# Designing a minibinder for a Knoellia barrel-like domain

The target is an allene oxide cyclase barrel-like domain-containing protein from Knoellia.

Target sequence: MPTRRLIRTIATASALLVAGAGMAAAQENSRYSLTFEKEVVATCADGSDVTLYFDVTVNRHISETDADGAALVESRNVNYDGFFTHEASGEVVEFTGTRVVTIDLVADLFTSRGKYRVVTMPGIGPVMHETGRYVETWVSEERLFEAGPKVSENPEDPSTFALTCSLFGLSG

Starting binder: MTKEEIKDEILSFLEKLLGKGSLKIEIIIDDNDDNELTIRIFLDKKVKLTRRIKFAIADIQYSILKKISDKELRFIVNPLED

This is the structural model for those sequences.
Amino acid sequence: MPTRRLIRTIATASALLVAGAGMAAAQENSRYSLTFEKEVVATCADGSDVTLYFDVTVNRHISETDADGAALVESRNVNYDGFFTHEASGEVVEFTGTRVVTIDLVADLFTSRGKYRVVTMPGIGPVMHETGRYVETWVSEERLFEAGPKVSENPEDPSTFALTCSLFGLSG
Amino acid sequence: MTKEEIKDEILSFLEKLLGKGSLKIEIIIDDNDDNELTIRIFLDKKVKLTRRIKFAIADIQYSILKKISDKELRFIVNPLED
Repeated sequence: MPTRRLIRTIATASALLVAGAGMAAAQENSRYSLTFEKEVVATCADGSDVTLYFDVTVNRHISETDADGAALVESRNVNYDGFFTHEASGEVVEFTGTRVVTIDLVADLFTSRGKYRVVTMPGIGPVMHETGRYVETWVSEERLFEAGPKVSENPEDPSTFALTCSLFGLSG
Repeated sequence: MTKEEIKDEILSFLEKLLGKGSLKIEIIIDDNDDNELTIRIFLDKKVKLTRRIKFAIADIQYSILKKISDKELRFIVNPLED
């Protein structure tokens, strides 16, 4: 049984100890970070690669678990920053983002809301962003709903390289 | 958990996620910091890091984090150099 923050109800401290032994579905919170470095995310028309550095901090809240303790319903507050590097020139374009996602394995749904990726260029303003709200199935990733401005990158589909390459004045 | 157990669990999950076969994966654990365990995961350049795959990697990080509980945990994912 993982140790939690302060027991919420002081008057029931003994009852909480007993309840903890029951292994009932408990809300869990955690914080962790991931870094992705040197991921090739586009190859531009001049043959050069653009790579991504992507540093992610996650605050995770699990609201439902199965009998084995695996998460069934959760939300994640995601904060990240990163940069694209045009490898041939060494030019760097920075970005930041925040979003809240929910994952509901009972309903087979993934939701996302927030500023997933925003690039702002001095003197021009925002030039790339994936923002707004969308919903898709978790297993098949079928987009069910979307609203707001967005740009999607798909590393398996070179037609999506154009926006990334344009950050460096290049064609995709 | 020992370092070897951690490596084995991560590798097992990655093979299920990415498919077994000729994909090269290297895992290096740096525990020189008393407060943080850094795990570097080098993935075959053939691997495409889609959104789903990135989220799945975060899931294994959480699974490991729950088991080590006494340190912070950082994953660093890189392409494996030839």

All structures and binding effects here are computed predictions, and none has been measured.

## 1. K48W/I76Q/P79E

The starting binder is our first reference. Its loop residue Lys48 rests on target Glu156, while in its third strand Ile76 lies against target Thr35 and Glu37, and Pro79 against Lys38. Is the prediction a gain, a loss or a wash?

Result: A large loss. The variant has no reliable placement on the target, so contacts cannot tell us why.

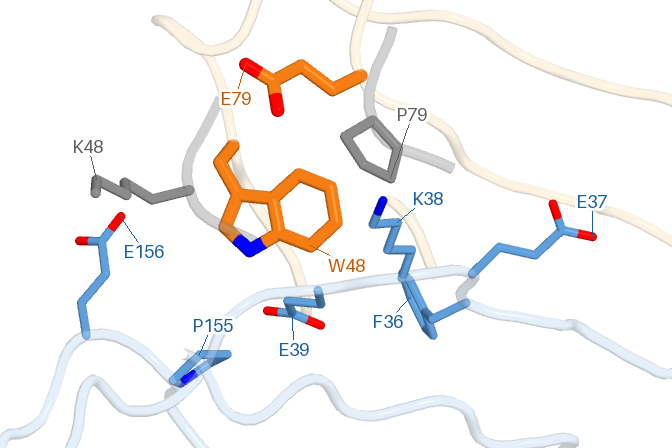
K48W and P79E near target Lys38 and Glu156, with old side chains gray, new ones orange and target residues blue. Dashes in these pictures mark polar contacts in a single prediction; the description keeps to bonds found in a majority of the models.

## 2. Q61K/Y62L

In the binder's second helix, Gln61 touches target Tyr32 and Leu34 and hydrogen-bonds to the Ser33 backbone. Tyr62 hydrogen-bonds to target Glu28 and contacts Ser30, Arg60 and Ile62. Is this bad news for predicted binding?

Result: No, it is neutral. Lys61 keeps the backbone bond, and Leu62 settles against target Tyr32 and Arg60. The lost Glu28 bond seems dispensable.

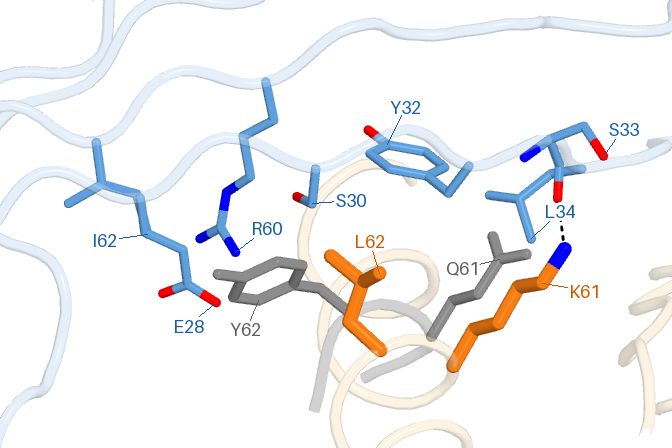
Q61K and Y62L beside target Tyr32, Ser33 and Arg60.

## 3. F55Y/Y62M

Phe55, on the same helix, sits against target Arg76, Val101, Ile103 and Phe110. Tyr62 still reaches target Glu28. Which is predicted to bind more tightly, variant or reference?

Result: The variant, which becomes the reference. Tyr55 trades target Phe110 for Trp138, Met62 lies against Tyr32 and Arg60, and binder Arg51 gains a hydrogen bond to the Trp138 backbone. Engaging Trp138 may help, though neither mutation is tested alone.

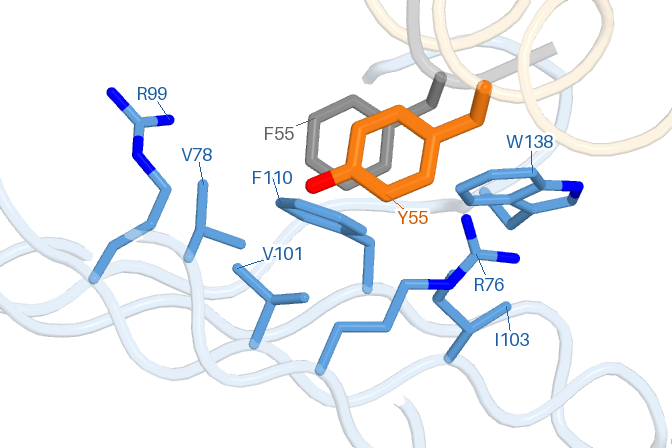
F55Y among target Arg76, Val101, Ile103, Phe110 and Trp138.

## 4. R51E/M62Q/K66H

Helix residue Arg51 forms salt bridges with target Glu136 and Glu141, touches Phe110 and Trp138, and bonds to the Thr137 and Trp138 backbone. Met62 contacts target Tyr32 and Arg60; Lys66 has no lasting partner. Good or bad for modelled binding?

Result: Neither. The binder shifts, and Glu51 pairs with target Arg99 and hydrogen-bonds to Tyr134, perhaps offsetting the lost bonds. Gln62 keeps only target Tyr32.

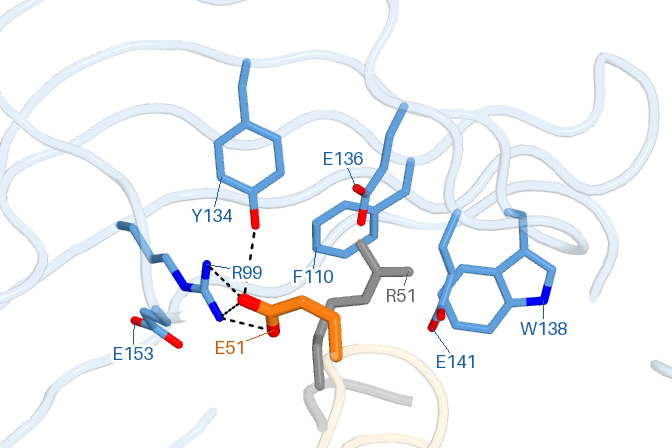
R51E near target Arg99, Tyr134, Glu136 and Glu141.

## 5. I53A/K54Y/R74H

In the helix, Ile53 has no stable target contact, while Lys54 lies on target Phe36 and forms a salt bridge with Glu39. Strand residue Arg74 grazes target Ser33, Thr35 and Asp55. Do you expect a gain, a loss or a wash?

Result: A predicted loss. His74 hydrogen-bonds to target Thr35, but Tyr54 offers Glu39 only a hydrogen bond, and binder Arg51 loses target Trp138. The missing charge pair may contribute.

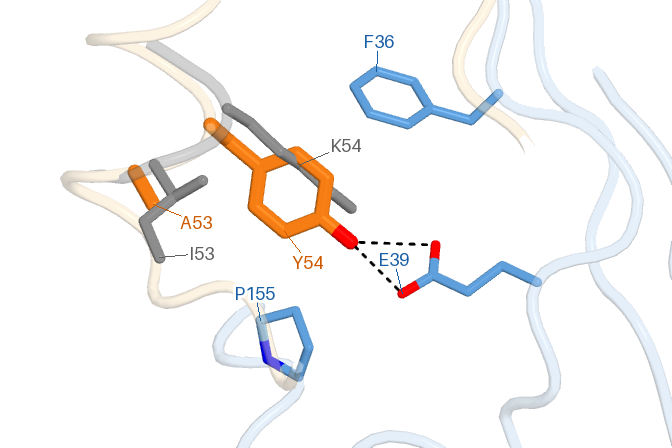
K54Y and I53A near target Phe36 and Glu39.

## 6. F13Y/R74H

Phe13, in the binder's first helix, has no steady hold on the target, and Arg74 only brushes the strand around target Thr35. Does predicted binding suffer?

Result: No, it stays about level, and the reference stands. His74 touches target Leu34 and hydrogen-bonds to Thr35, with no evident benefit here.

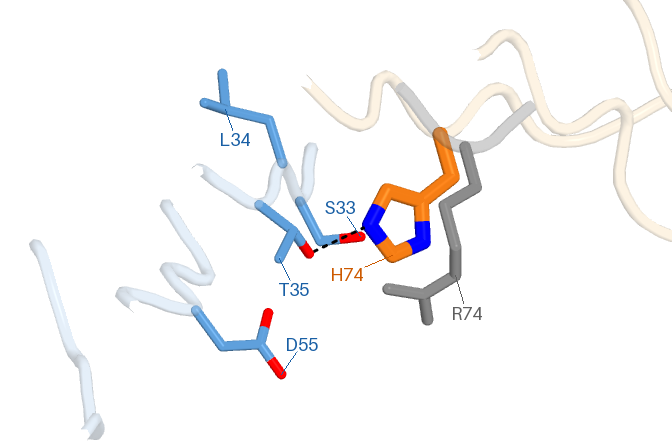
R74H beside target Ser33, Leu34 and Thr35.

## 7. R51K/R52M/Y55I

Arg51 holds target Glu136, Glu141 and the nearby backbone. Its helix neighbor Arg52 touches target Trp138 and bonds through its own backbone to Glu141. Tyr55 covers target Arg76, Val101, Ile103 and Trp138. Which should bind more tightly, variant or reference?

Result: The reference, by prediction. Lys51 keeps the salt bridges but not the backbone bonds, Met52 touches target Trp138 and Val139, and Ile55 loses Arg76 and Val101. Preserving charge alone seems insufficient in this combination.

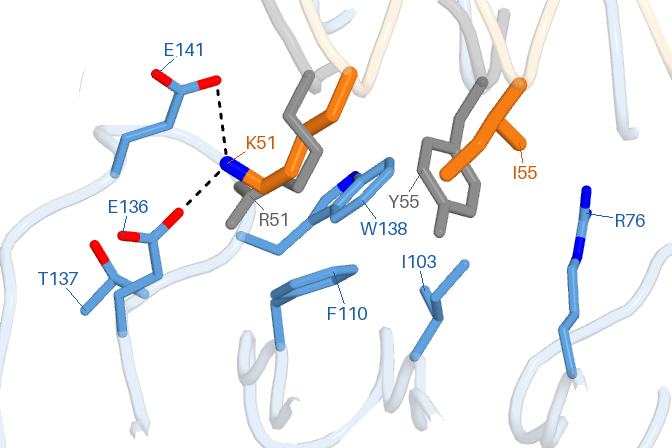
R51K and Y55I near target Ile103, Glu136, Trp138 and Glu141.

## 8. K54Y/E81D

Lys54 contacts target Phe36 and Glu39, while Glu81, in the binder's tail, has no regular partner. Good or bad for predicted binding?

Result: Bad. Tyr54 keeps target Phe36 but loses Glu39. With Asp81 still unengaged, the broken salt bridge is the likeliest cause.

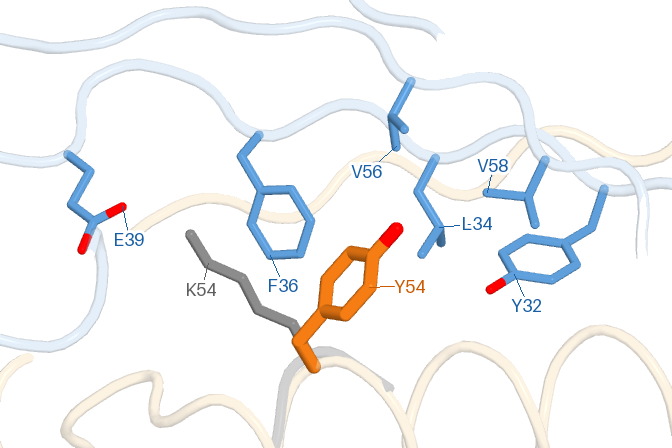
K54Y beside target Phe36 and Glu39.

## 9. R51F/Q61D/F75Y

Arg51 grips the target from Glu136 to Glu141, Gln61 bonds to the target's Ser33 backbone, and strand residue Phe75 pairs backbone to backbone with Thr35. Gain, loss or wash?

Result: A large predicted loss, with no dependable bound structure. Phenylalanine cannot replace arginine's polar bonds, but the responsible mutation remains unclear.

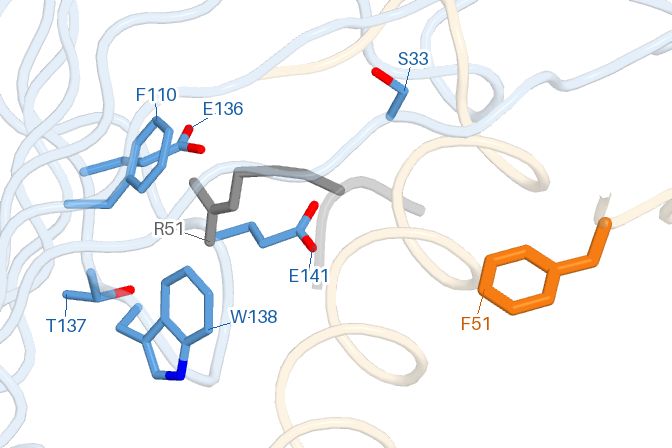
R51F, laid onto the reference's pose, near target Glu136, Trp138 and Glu141.

## 10. K48Y/A58W/V77I

Lys48 skims target Glu156, and helix residue Ala58 sits against Tyr32. Strand residue Val77 touches target Phe36 and pairs with the backbone of Thr35 and Glu37. Is this bad news for modelled binding?

Result: Yes, very, and no convincing complex emerges. Tryptophan may be too bulky for the alanine's place, although that is only a guess.

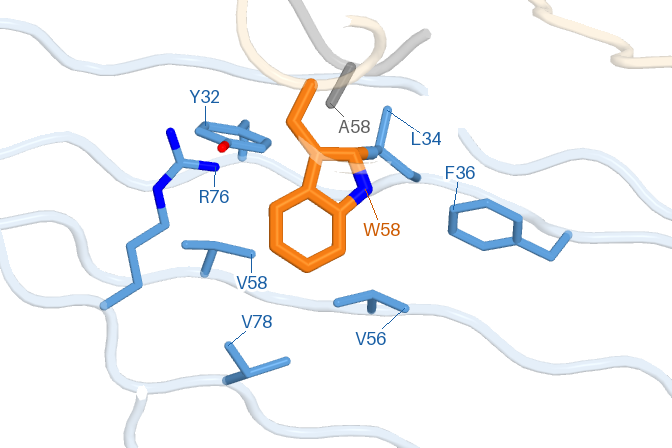
A58W near target Tyr32, Leu34 and Phe36.

## 11. S63E/L65M/R74H

Ser63 and Leu65, late in the second helix, make no lasting target contacts. Arg74 lightly touches target Ser33, Thr35 and Asp55. Which is expected to bind more tightly, variant or reference?

Result: The variant, which becomes the reference. His74 hydrogen-bonds to target Ser33 and Thr35 and lies against Leu34. Met65 grazes target Arg31 and Tyr32, Glu63 stays free, and Arg51 loses its salt bridge to Glu141. Since R74H brought no gain in variants 5 and 6, the combination probably matters.

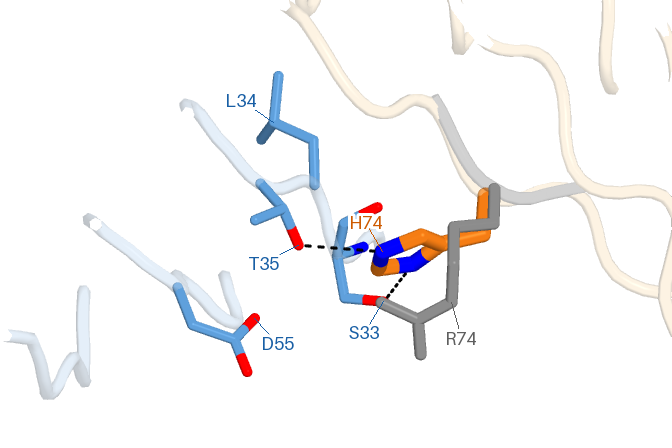
R74H alongside target Ser33, Leu34 and Thr35.

## 12. L17Y/K54Y/A58G

Leu17, in the first helix, has no steady target contact. Lys54 pairs with target Glu39, and Ala58 meets Tyr32. Good or bad for computed binding?

Result: Bad. Tyr54 touches target Phe36 and Pro155 but again forfeits the salt bridge. Gly58 hardly reaches target Tyr32, and glycine may also loosen the helix.

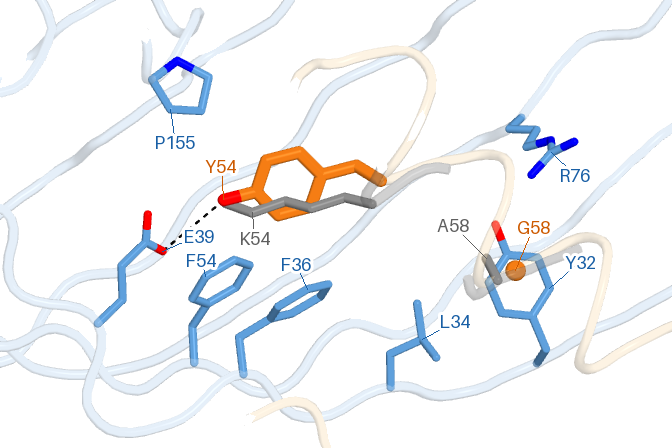
K54Y and A58G near target Tyr32, Phe36, Glu39 and Pro155.

## 13. R51E/Y55I

Arg51 pairs with target Glu136 and bonds to the Thr137 and Trp138 backbone. Tyr55 now spans target Arg76, Val101, Ile103, Phe110 and Trp138. Is the prediction a gain, a loss or a wash?

Result: A wash. The binder repositions, leaving Ile55 with only target Phe110. Glu51 bonds to target Arg99, Ser112 and Tyr134, while binder Arg52 takes over Glu136 and the Trp138 backbone. These substitute bonds plausibly compensate.

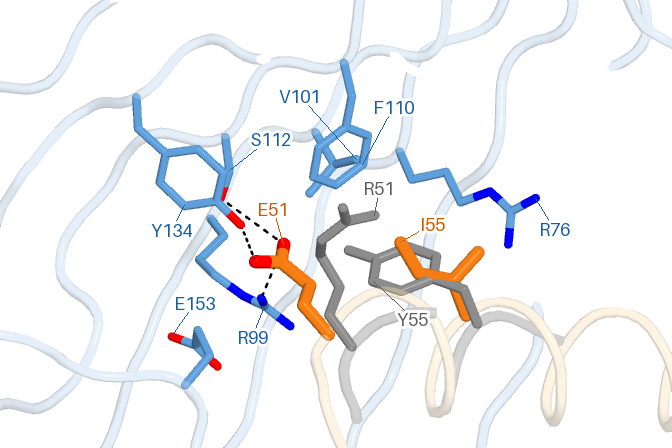
R51E and Y55I near target Arg99, Phe110, Ser112 and Tyr134.

## 14. L49F/K54E

Loop residue Leu49 and helix residue Lys54 both contact target Phe36 and Glu39, the lysine through a salt bridge to the latter. Does predicted binding suffer?

Result: Yes, severely. Phe49 keeps the leucine's partners, but the binder moves and Glu54 pairs with target Arg99. An acid probably suits Glu39's neighborhood poorly, and the new salt bridge brings no rescue.

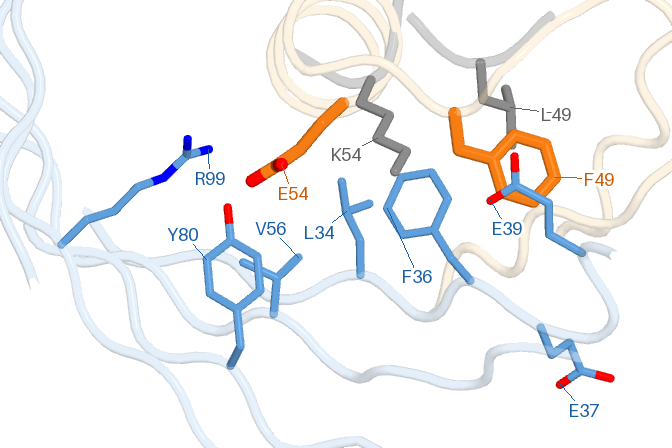
K54E and L49F near target Phe36, Glu39 and Arg99.

## 15. R51F/H74K

Arg51 holds target Glu136 and the adjoining backbone, while His74 hydrogen-bonds to target Ser33 and Thr35. Which is predicted to bind more tightly, variant or reference?

Result: The reference. In a shifted complex, Phe51 touches only target Glu153 and Lys74 scarcely reaches Thr35. Binder Arg52 again picks up target Glu136, but Phe51, unlike Glu51, adds no polar bonds, which may explain part of the difference.

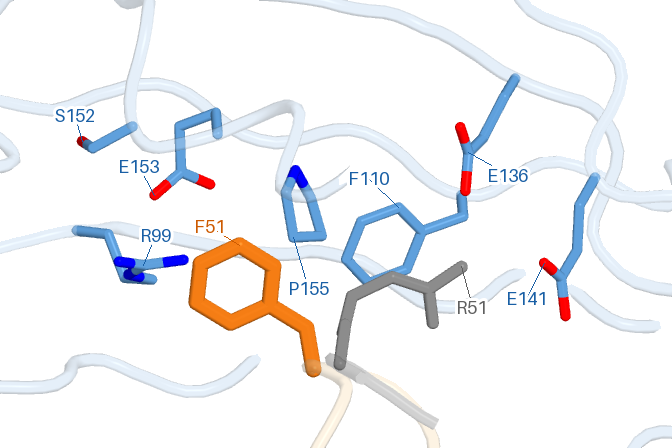
R51F near target Phe110, Glu136 and Glu153.

## 16. R51N/F75R

Arg51 has its salt bridge to target Glu136, and Phe75 pairs with the target backbone at Thr35. Good or bad for predicted binding?

Result: Very bad. Asn51 hydrogen-bonds to target Tyr134 and Glu136, but position 75 loses its strand pairing and Lys54 loses target Phe36 and Glu39. The displaced binder picks up the target's N-terminal segment, apparently a poor exchange.

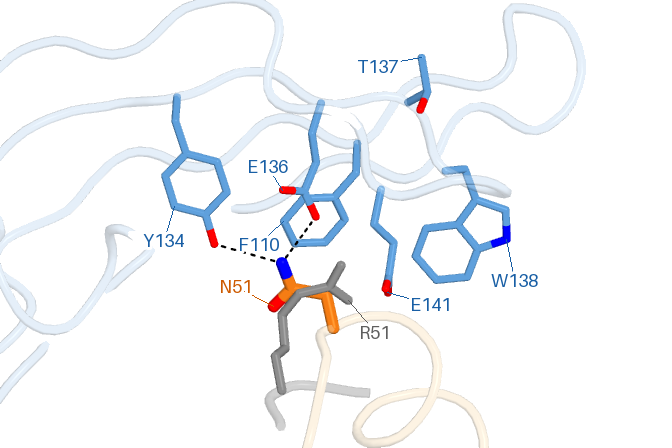
R51N near target Phe110, Tyr134 and Glu136.

## 17. R52Q/Q61R/I76T

Arg52's backbone bonds to target Glu141, Gln61 bonds to the Ser33 backbone, and Ile76 lies across target Thr35 and Glu37. Gain, loss or wash?

Result: A large predicted loss. Gln52 bonds to the backbone of target Trp138 and Val139, and Arg61 keeps the Ser33 bond. Thr76 and binder Asn78 both lose their links to target Glu37. A looser strand may contribute, but these modest changes do not fully explain the drop.

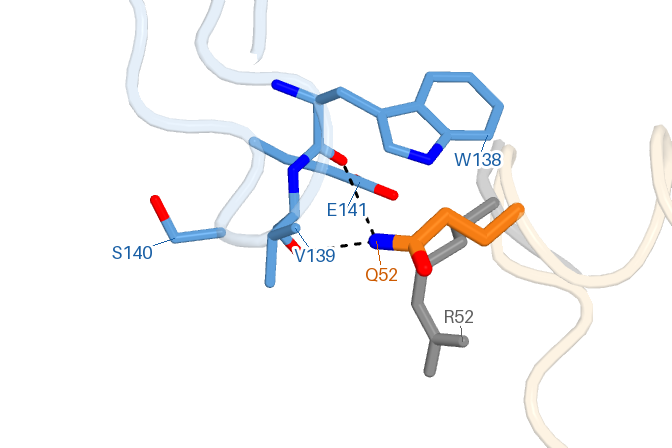
R52Q beside target Trp138, Val139 and Glu141.

## What this target wants

The best design is variant 11, which carries F55Y/Y62M/S63E/L65M/R74H and is predicted to bind better than the start.

Final binder: MTKEEIKDEILSFLEKLLGKGSLKIEIIIDDNDDNELTIRIFLDKKVKLTRRIKYAIADIQMEIMKKISDKELHFIVNPLED

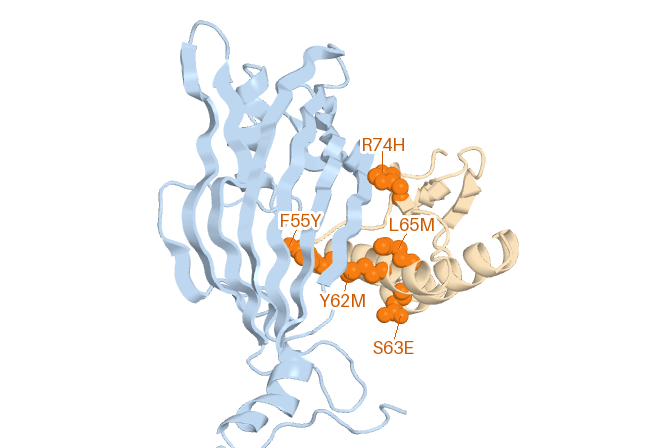
The final complex, with the target pale blue, the binder pale orange and the changed side chains as orange spheres.

The predictions favor a binder strand paired with the target backbone at Thr35 and Glu37 through Phe75 and Val77. Ile76 supplies nonpolar packing, while His74 and Asn78 add hydrogen bonds.

On the helix, they favor positive Lys54 beside target Phe36 and Glu39, with nonpolar Leu49 in the adjacent loop. Aromatic Tyr55 covers the patch around target Val101, Ile103 and Trp138, small Ala58 and flexible Met62 meet Tyr32, and Asp59 pairs with Arg76. Position 51 appears to need a charged side chain rich in hydrogen bonds: arginine toward target Glu136, or glutamate toward Arg99 in a shifted arrangement.

The clearest thing to avoid is losing the positive charge at binder position 54. Uncharged residues at 51, polar ones at 76, and replacements at 58 or 75 also fare poorly in the predictions, though always alongside other mutations.